# Designing a minibinder against a Micrococcales transporter substrate-binding domain-containing protein

Target sequence: MFVGACENEPWTAIGADGSVRGTEAGLIQKFAASIDATIRWEAAAMSDLVTMMKNNELDLVIGGLTDDTPWSDRISPTRPYQEAPDLDGSMKKMVIGVRPGENALQVSLERFLAEDAGEL

Starting binder: MAKRKRSPALLEEEEEMLREFMRYEIINKGTKYTTEQWVKLVYKNFYGSFSKEEIERQVLEFLAQQ

Predicted starting complex, target first:
């Protein structure tokens, strides 16, 4: 399973060795384990990850995406799995990006997120 | 690992993505963020293709049009 990660603490943090940590990395690691999948990480800026997704090089993208993401015509956002405060004190709803057309993967991930983080 | 050189077509695509990104975010969020916060947000999304100085310049120019 190919997963793109863009640095955006606390959701994702990219180590100097290319390791991926943070809230969303932990969720994806648990999801991958639940389906016996191995993760292949790709750390890059979101614009580069979106281009890789267009070229079918990624299955998932993480990096603090929200349900109002400007990337929604290039990635398929999940249902929100969590709410968090934004910089202005308003609430934002956090999502995971899925490769468009991967409906079985998206359904499986959304079911996992609902069980692990609860329904919003 | 060999570095990929960016073609003129790839650079044009990245510039178009940047302009579309700024248009969407600024139209929808307006003055929600400070200028410094806008620069950080845009740079987080595009640092693979643009320097921080280029992002800062483009954000300032775009905001001045508002």
């Amino acid at each position: 399973m190919f997963v793109g990660a863009c640095e955006n603490e606390p959701w994702t943090a990219i180590g100097a060795d290319g390791s991926v940590r943070g809230t969303e990395a932990g969720l994806i690691q648990k999801f991958a384990a639940s389906i016996d999948a191995t993760i292949r990480w790709e750390a890059a800026a979101m614009s580069d990850l979106v281009t890789m997704m267009k070229n079918n090089e990624l299955d998932l993208v993480i990096g603090g995406l929200t349900d109002d993401t400007p990337w929604s015509d290039r990635i398929s956002p999940t249902r929100p799995y969590q709410e968090a405060p934004d910089l202005d004190g308003s609430m934002k709803k956090m999502v995971i990006g899925v490769r468009p057309g991967e409906n079985a993967l998206q359904v499986s991930l959304e079911r996992f997120l609902a069980e692990d983080a609860g329904e919003l | 690992m060999a570095k990929r050189k960016r073609s003129p077509a790839l650079l044009e695509e990245e510039e178009e993505m940047l302009r579309e990104f700024m248009r969407y975010e600024i139209i929808n969020k307006g003055t929600k963020y400070t200028t410094e916060q806008w620069v950080k947000l845009v740079y987080k999304n595009f640092y693979g293709s643009f320097s921080k100085e280029e992002i800062e310049r483009q954000v300032l120019e775009f905001l001045a049009q508002q």

All structures and binding outcomes here are computational estimates, and none has been measured.

## The binder's helices and adjoining loops

Round 1 mutates the binder with Met17His/Lys32Arg. Met17, in helix 1, rests against target Ser47, Trp71 and Arg74, while loop residue Lys32 forms salt bridges with target Asp86 and Asp88. When the pair enters the starting sequence, predicted binding declines sharply. No reliable pose emerges. Histidine may fit poorly where flexible methionine sat, but either mutation could be responsible.

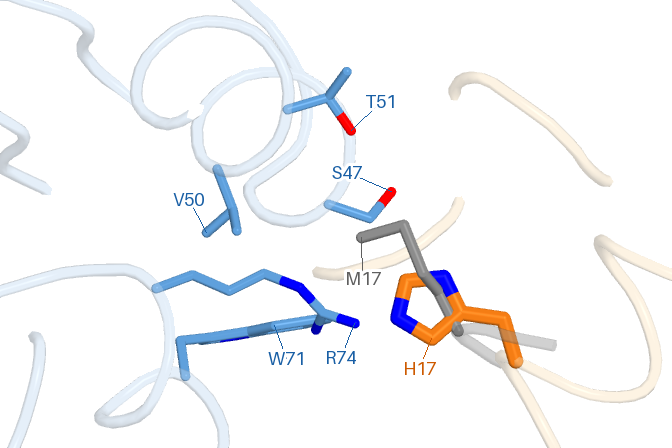
Met17His, with the old side chain gray, the new one orange, and target Ser47, Val50, Thr51, Trp71 and Arg74 blue. Each close-up shows one of several predicted models, with close polar atoms joined by dashes; the text goes by what most predictions agree on, which may be fewer bonds.

Round 2 tries Asn45Asp/Phe46Tyr in helix 2. Asn45 hydrogen-bonds to target Ser47 and Trp71, and Phe46 lies against both. The variant is expected to bind far more weakly than the parent sequence. It cannot be placed with confidence, perhaps because this snug patch tolerates an added charge or hydroxyl poorly.

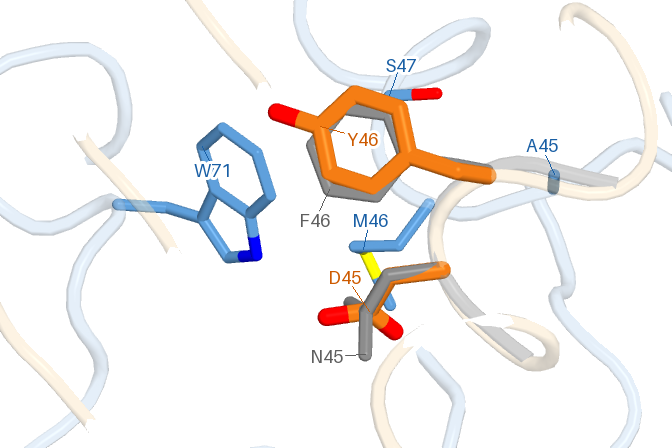
Asn45Asp/Phe46Tyr with target Ala45, Met46, Ser47 and Trp71.

Round 3 brings Lys29Trp/Tyr47Val. Lys29 in helix 1 grazes target Asp68, and loop residue Tyr47 covers target Ala45 and hydrogen-bonds to its backbone. Assessed against the target, the variant shows a large loss in predicted affinity. Its pose is uncertain, but valine may be too short to replace the ring.

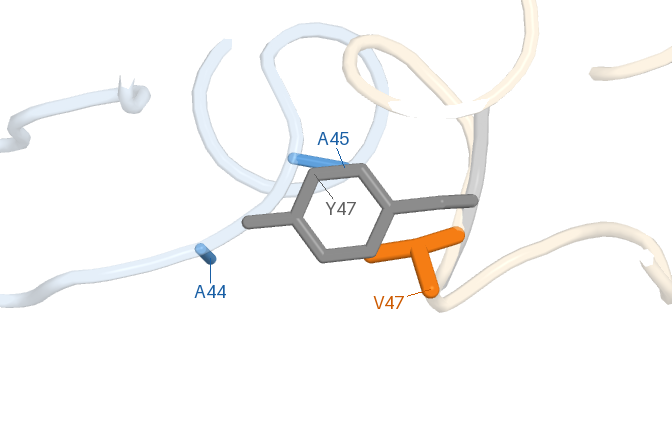
Tyr47Val with target Ala44 and Ala45.

Round 4 makes Glu13Thr/Glu25Lys in helix 1. Glu13 pairs with target Lys54, and Glu25 leans on target Pro70. The model reports severely impaired binding, with no dependable pose. Threonine cannot keep the salt bridge, and the charge reversal may add to the cost.

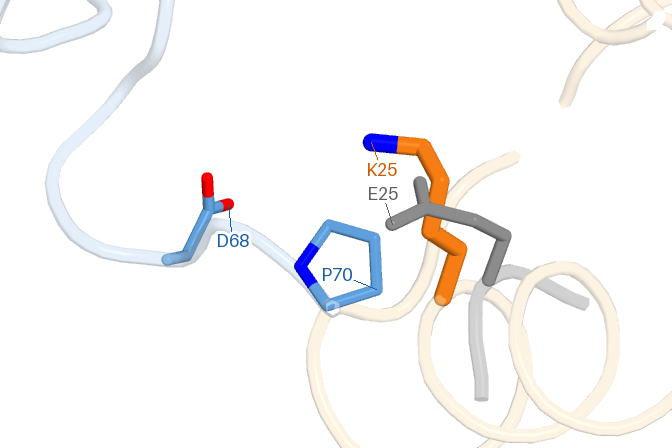
Glu25Lys, overlaid on the parent's pose, with target Asp68 and Pro70.

Round 5 exchanges acid and amide with Glu25Gln/Gln37Glu. Glu25 touches target Pro70, and Gln37, in helix 2, touches target Leu87. Predicted affinity falls steeply relative to the parent sequence. No clear pose results, though a charge beside the target's leucine is a plausible liability.

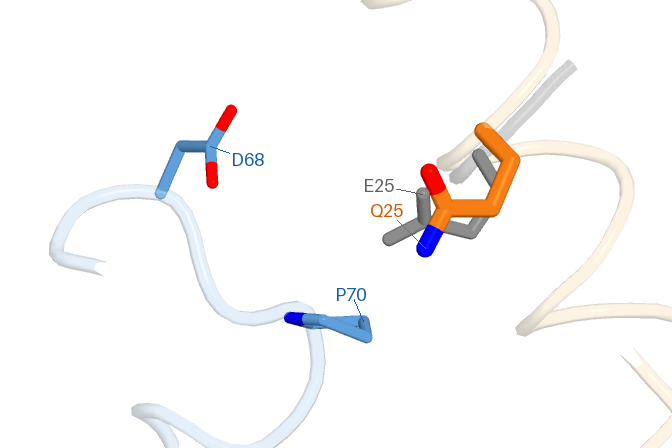
Glu25Gln with target Asp68 and Pro70.

## The loop facing target Asp86 to Asp88, and other contacts

Round 6 combines Arg6Tyr/Lys32Asn. Both old loop residues form salt bridges, Arg6 with target Asp48 and Lys32 with target Asp86 and Asp88. The pair is predicted to weaken binding. Tyr6 only brushes target Asp48 and Asn32 finds no lasting partner, so the lost charge pairing is a likely cause.

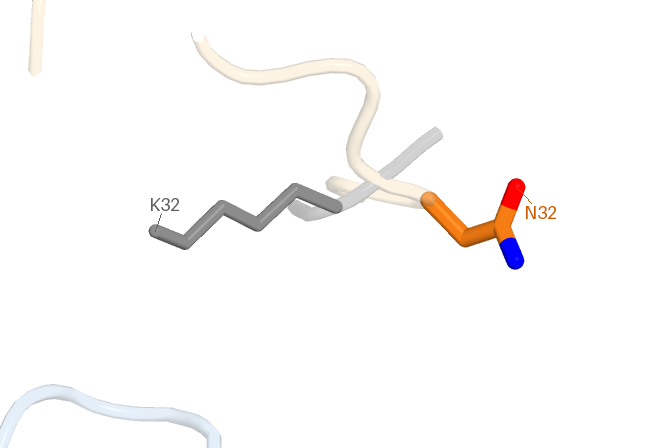
Lys32Asn, with the parent overlaid on the new pose and no target residue near enough to draw.

Round 7 tests Glu14Leu/Phe21Gln/Lys32Arg. In helix 1, Glu14 sits near the like charge of target Asp48, and Phe21 covers target Pro70 and Trp71; Lys32 has its aspartate partners. When these mutations enter the parent sequence, modelled binding declines greatly. Leu14 meets target Ser47 and Gln21 keeps the ring's partners, but Arg32 merely skims target Asp88. Lost salt bridges and poorer hydrophobic packing may both contribute.

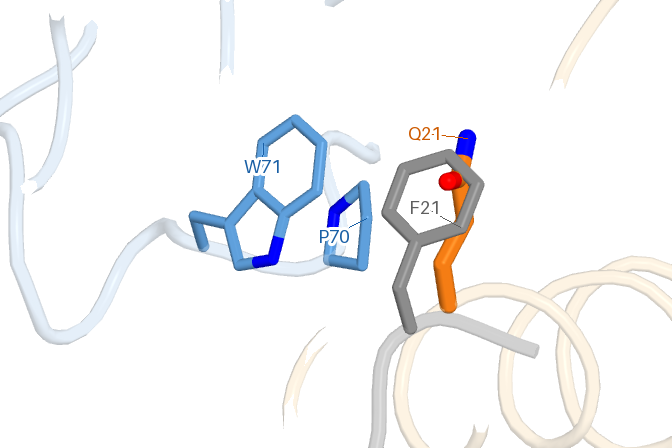
Phe21Gln with target Pro70 and Trp71.

Round 8 pairs Lys32Asn/Tyr47Phe, replacing the same salt-bridging lysine and the tyrosine bonded to the backbone of target Ala45. The variant is expected to bind more strongly, and it becomes the parent sequence. Asn32 makes a backbone hydrogen bond with target Asp88, and Phe47 spreads over target Ala44 and Ala45. A plain ring probably suits these small nonpolar residues, although neither mutation is tested alone.

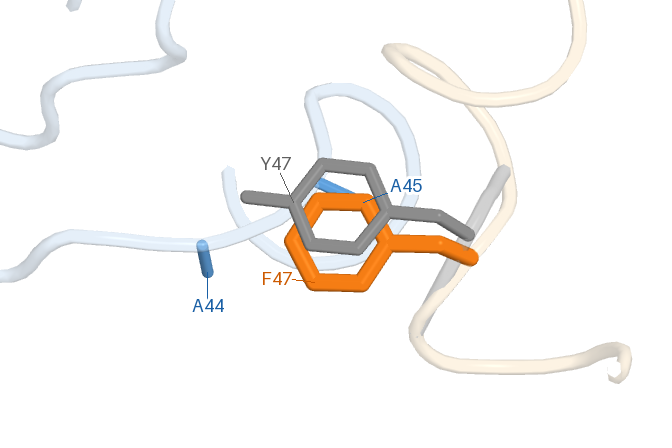
Tyr47Phe with target Ala44 and Ala45.

Round 9 introduces Tyr33Phe/Asn45Leu/Phe46Leu. Loop residue Tyr33 hydrogen-bonds to target Asp86 and lies along target Leu87 and Asp88, while Asn45 and Phe46 hold target Ser47 and Trp71. Evaluated against the target, the variant suffers a large loss in computed affinity. No trustworthy pose remains; removing side-chain hydrogen bonds and an aromatic ring together may be too much.

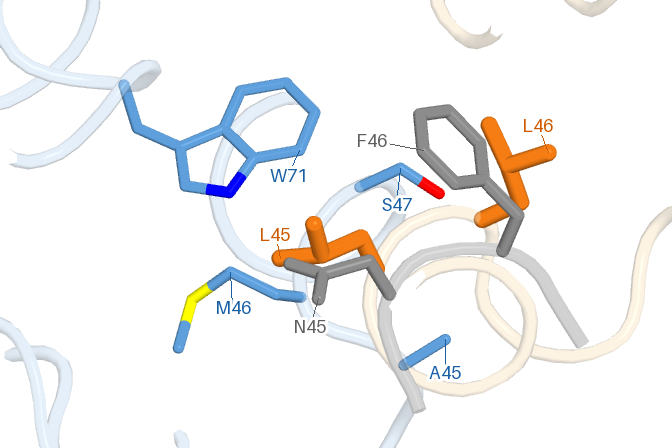
Asn45Leu/Phe46Leu, overlaid on the parent's pose, with target Ala45, Met46, Ser47 and Trp71.

Round 10 applies Tyr33Gly/Phe47Arg. Tyr33 lines target Asp86 to Asp88, and Phe47 covers target Ala44 and Ala45. The model returns greatly impaired binding and no settled pose. Glycine offers no side chain and arginine puts charge on a nonpolar patch, so both sites may suffer.

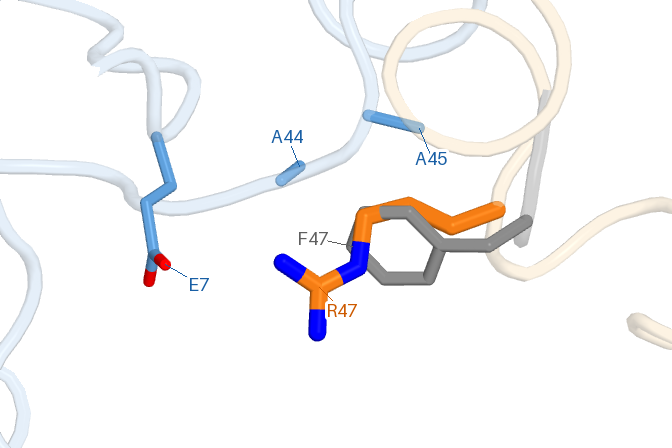
Phe47Arg, overlaid on the parent's pose, with target Glu7, Ala44 and Ala45.

## Around target Ser47 and Asp48

Round 11 makes Glu14Gln/Lys40Asp, in helices 1 and 2. Neither old residue has a stable target contact in this parent. Predicted affinity rises, and both mutations are carried forward. Gln14 hydrogen-bonds to the side chain and backbone of target Ser47, while Asp40 stays out of contact. Binder Glu20 also regains a salt bridge to target Arg74 that lapsed in round 8. A neutral amide plausibly suits the neighborhood of target Asp48 better than an acid does, though Asp40 could act indirectly.

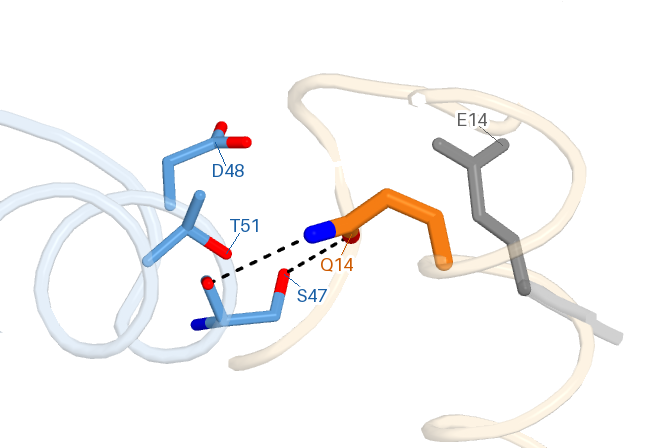
Glu14Gln with target Ser47, Asp48 and Thr51.

Round 12 tries Arg6Tyr/Gln37Trp/Gly48His. Arg6 pairs with target Asp48, Gln37 rests on target Leu87, and loop residue Gly48 grazes target Ala45 and Asp48. The trio is predicted to weaken binding greatly. Tyr6 hydrogen-bonds to target Asp48 and His48 meets target Ala44 and Asp48, but Trp37 hardly reaches target Leu87. The new contacts apparently cannot offset the lost salt bridges, including one between binder Lys29 and target Asp68.

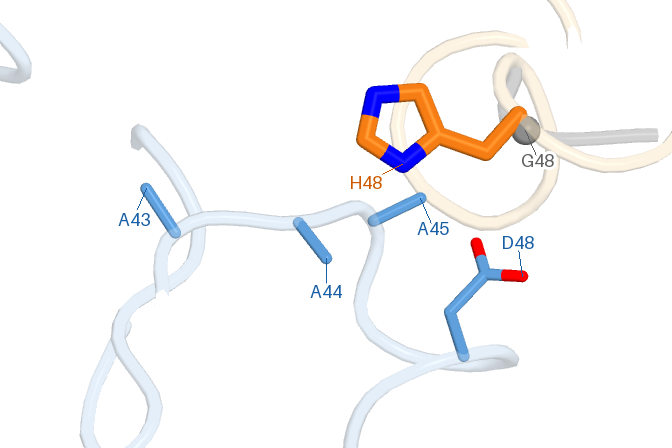
Gly48His with target Ala43, Ala44, Ala45 and Asp48.

## The end of helix 2

Round 13 brings Gln14Asn/Lys44Phe/Asn45Ser. Gln14 hydrogen-bonds to target Ser47, Lys44 to target Asn8, and Asn45 to target Ser47 and Trp71. When these mutations are introduced, predicted binding drops sharply. The pose is unresolved, but the shorter polar side chains may fall short of their partners, and phenylalanine cannot replace lysine's hydrogen bond.

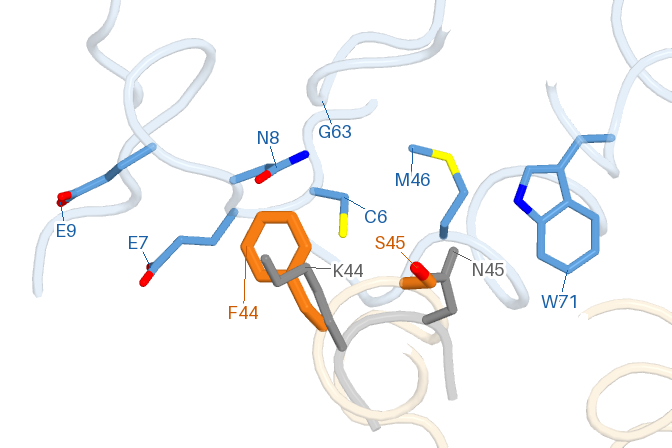
Lys44Phe/Asn45Ser, overlaid on the parent's pose, with target residues including Glu7, Asn8, Met46 and Trp71.

Round 14 tests Lys44His/Asn45Leu/Ser49Asn. Lys44 and Asn45 have the partners just described, and loop residue Ser49 skims target Asp48. The variant is expected to bind much more weakly than the parent sequence. His44 shifts to target Cys6 and Glu7, and Asn49 hydrogen-bonds to target Asp48. Leu45 keeps the packing and backbone bonds but loses the hydrogen bond to target Trp71, which may explain part of the decline.

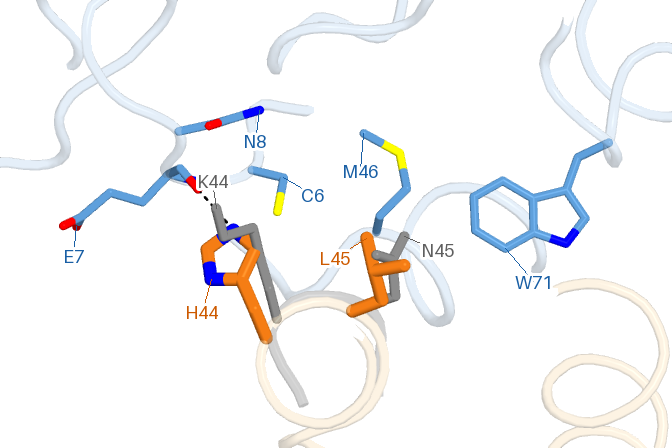
Lys44His/Asn45Leu with target Cys6, Glu7, Asn8, Met46 and Trp71.

Round 15 combines Arg4Lys/Asn28Glu/Lys44Arg. Arg4, in a loop, and Asn28, in helix 1, have no persistent target contact, while Lys44 hydrogen-bonds to target Asn8. Assessed against the target, the variant gains predicted affinity and becomes the parent sequence. Arg44 lies against target Glu7 and Asn8, and the other two remain out of contact. Arginine's broad, positive tip may suit the nearby acid, though the mutations' effects cannot be separated.

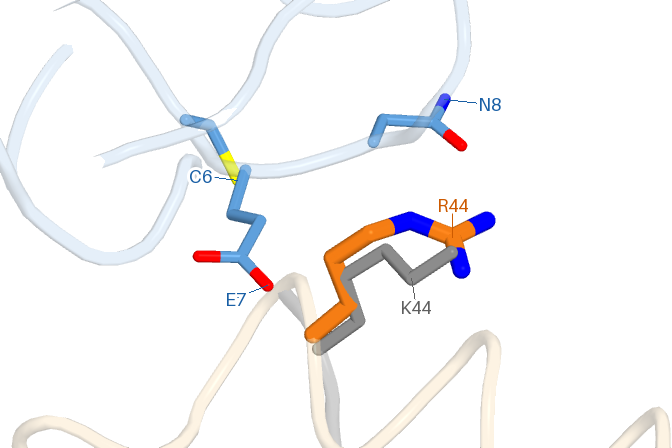
Lys44Arg with target Cys6, Glu7 and Asn8.

Round 16 introduces Leu10Glu/Gly48Leu. Leu10, in helix 1, has no regular target partner, and Gly48 lightly touches target Ala45 and Asp48. The model reports essentially unaltered binding, so the parent sequence stays. Leu48 settles on target Ala44 and Ala45, and Glu10 makes no lasting contact. The contacts do not explain why added packing brings no gain.

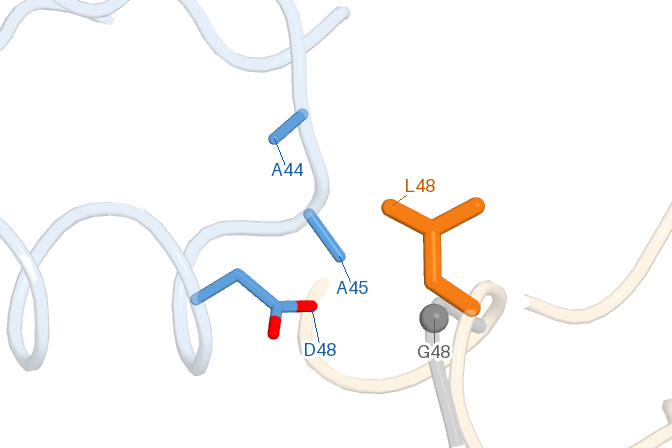
Gly48Leu with target Ala44, Ala45 and Asp48.

Round 17 makes Phe21Asp/Arg44Ser. Phe21 covers target Pro70 and Trp71, and Arg44 lies along target Glu7 and Asn8. Computed affinity falls far below that of the parent sequence. Asp21 retains only target Trp71, and Ser44 just brushes target Cys6 and Ala45. Both smaller side chains probably give up useful packing.

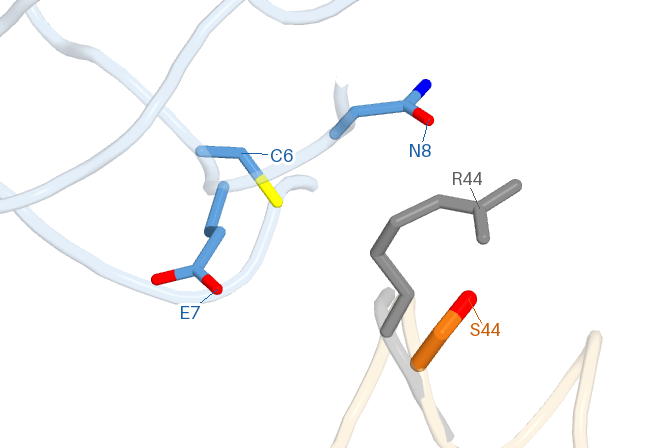
Arg44Ser with target Cys6, Glu7 and Asn8.

Round 18 tries Arg44Leu/Phe46Ser. Arg44 contacts target Glu7 and Asn8, and Phe46 contacts target Ser47 and Trp71. The pair is predicted to weaken binding severely. No convincing pose is found, and the missing charge, the missing ring or both may be responsible.

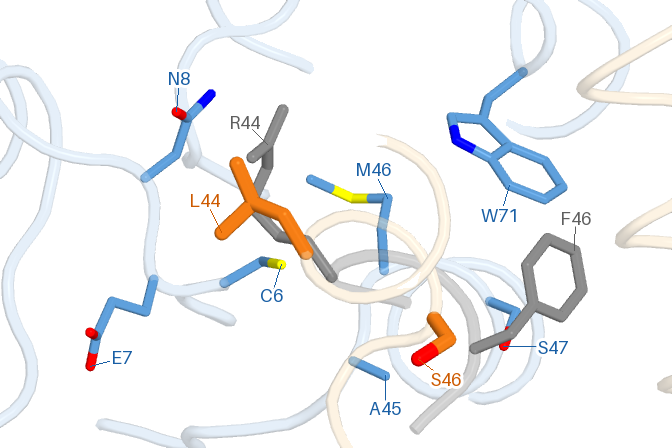
Arg44Leu/Phe46Ser, overlaid on the parent's pose, with target residues including Glu7, Asn8, Ser47 and Trp71.

## The whole interface

The best design comes from round 15. It carries Arg4Lys/Glu14Gln/Asn28Glu/Lys32Asn/Lys40Asp/Lys44Arg/Tyr47Phe and is predicted to bind far better than the starting binder, with a confidently modelled interface.

Its sequence: MAKKKRSPALLEEQEEMLREFMRYEIIEKGTNYTTEQWVDLVYRNFFGSFSKEEIERQVLEFLAQQ

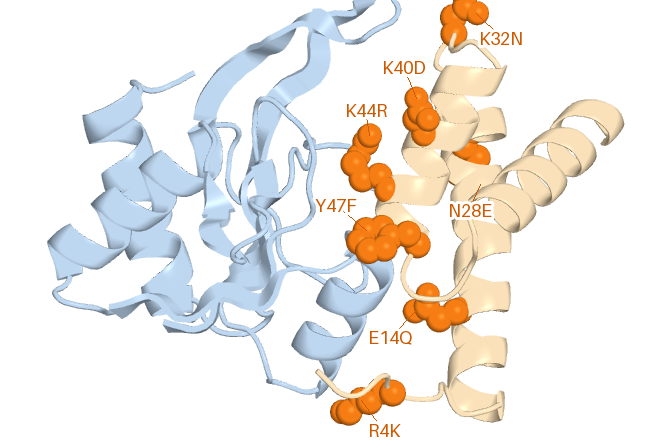
The final complex, with the target pale blue, the binder pale orange and the side chains that differ from the start as orange spheres.

The predictions favor a binder that surrounds target Pro70 and Trp71 with hydrophobic side chains, here Met17, Phe21 and Phe46. Beside them, they favor hydrogen-bonding amides: Asn45 for target Ser47 and Trp71, and Gln14 for target Ser47.

Further out, the favored binder places Phe47 on target Ala44 and Ala45, Tyr33 on target Asp86 and Leu87, and neutral Gln37 on that same leucine. Long, positive side chains face acidic spots, with Arg6 at target Asp48, Lys29 at target Asp68, and Arg44 at target Glu7 and Asn8. Binder position 32 can give up its charge for asparagine, at least alongside Phe47.

Because mutations always come in groups, advice on any single position is an inference. With that caution, the predictions disfavor polar replacements for binder Phe21, any tested substitution of Tyr33, Asn45 or Phe46, removal of the ring at position 47, and loss of the positive charge at position 6 or 44.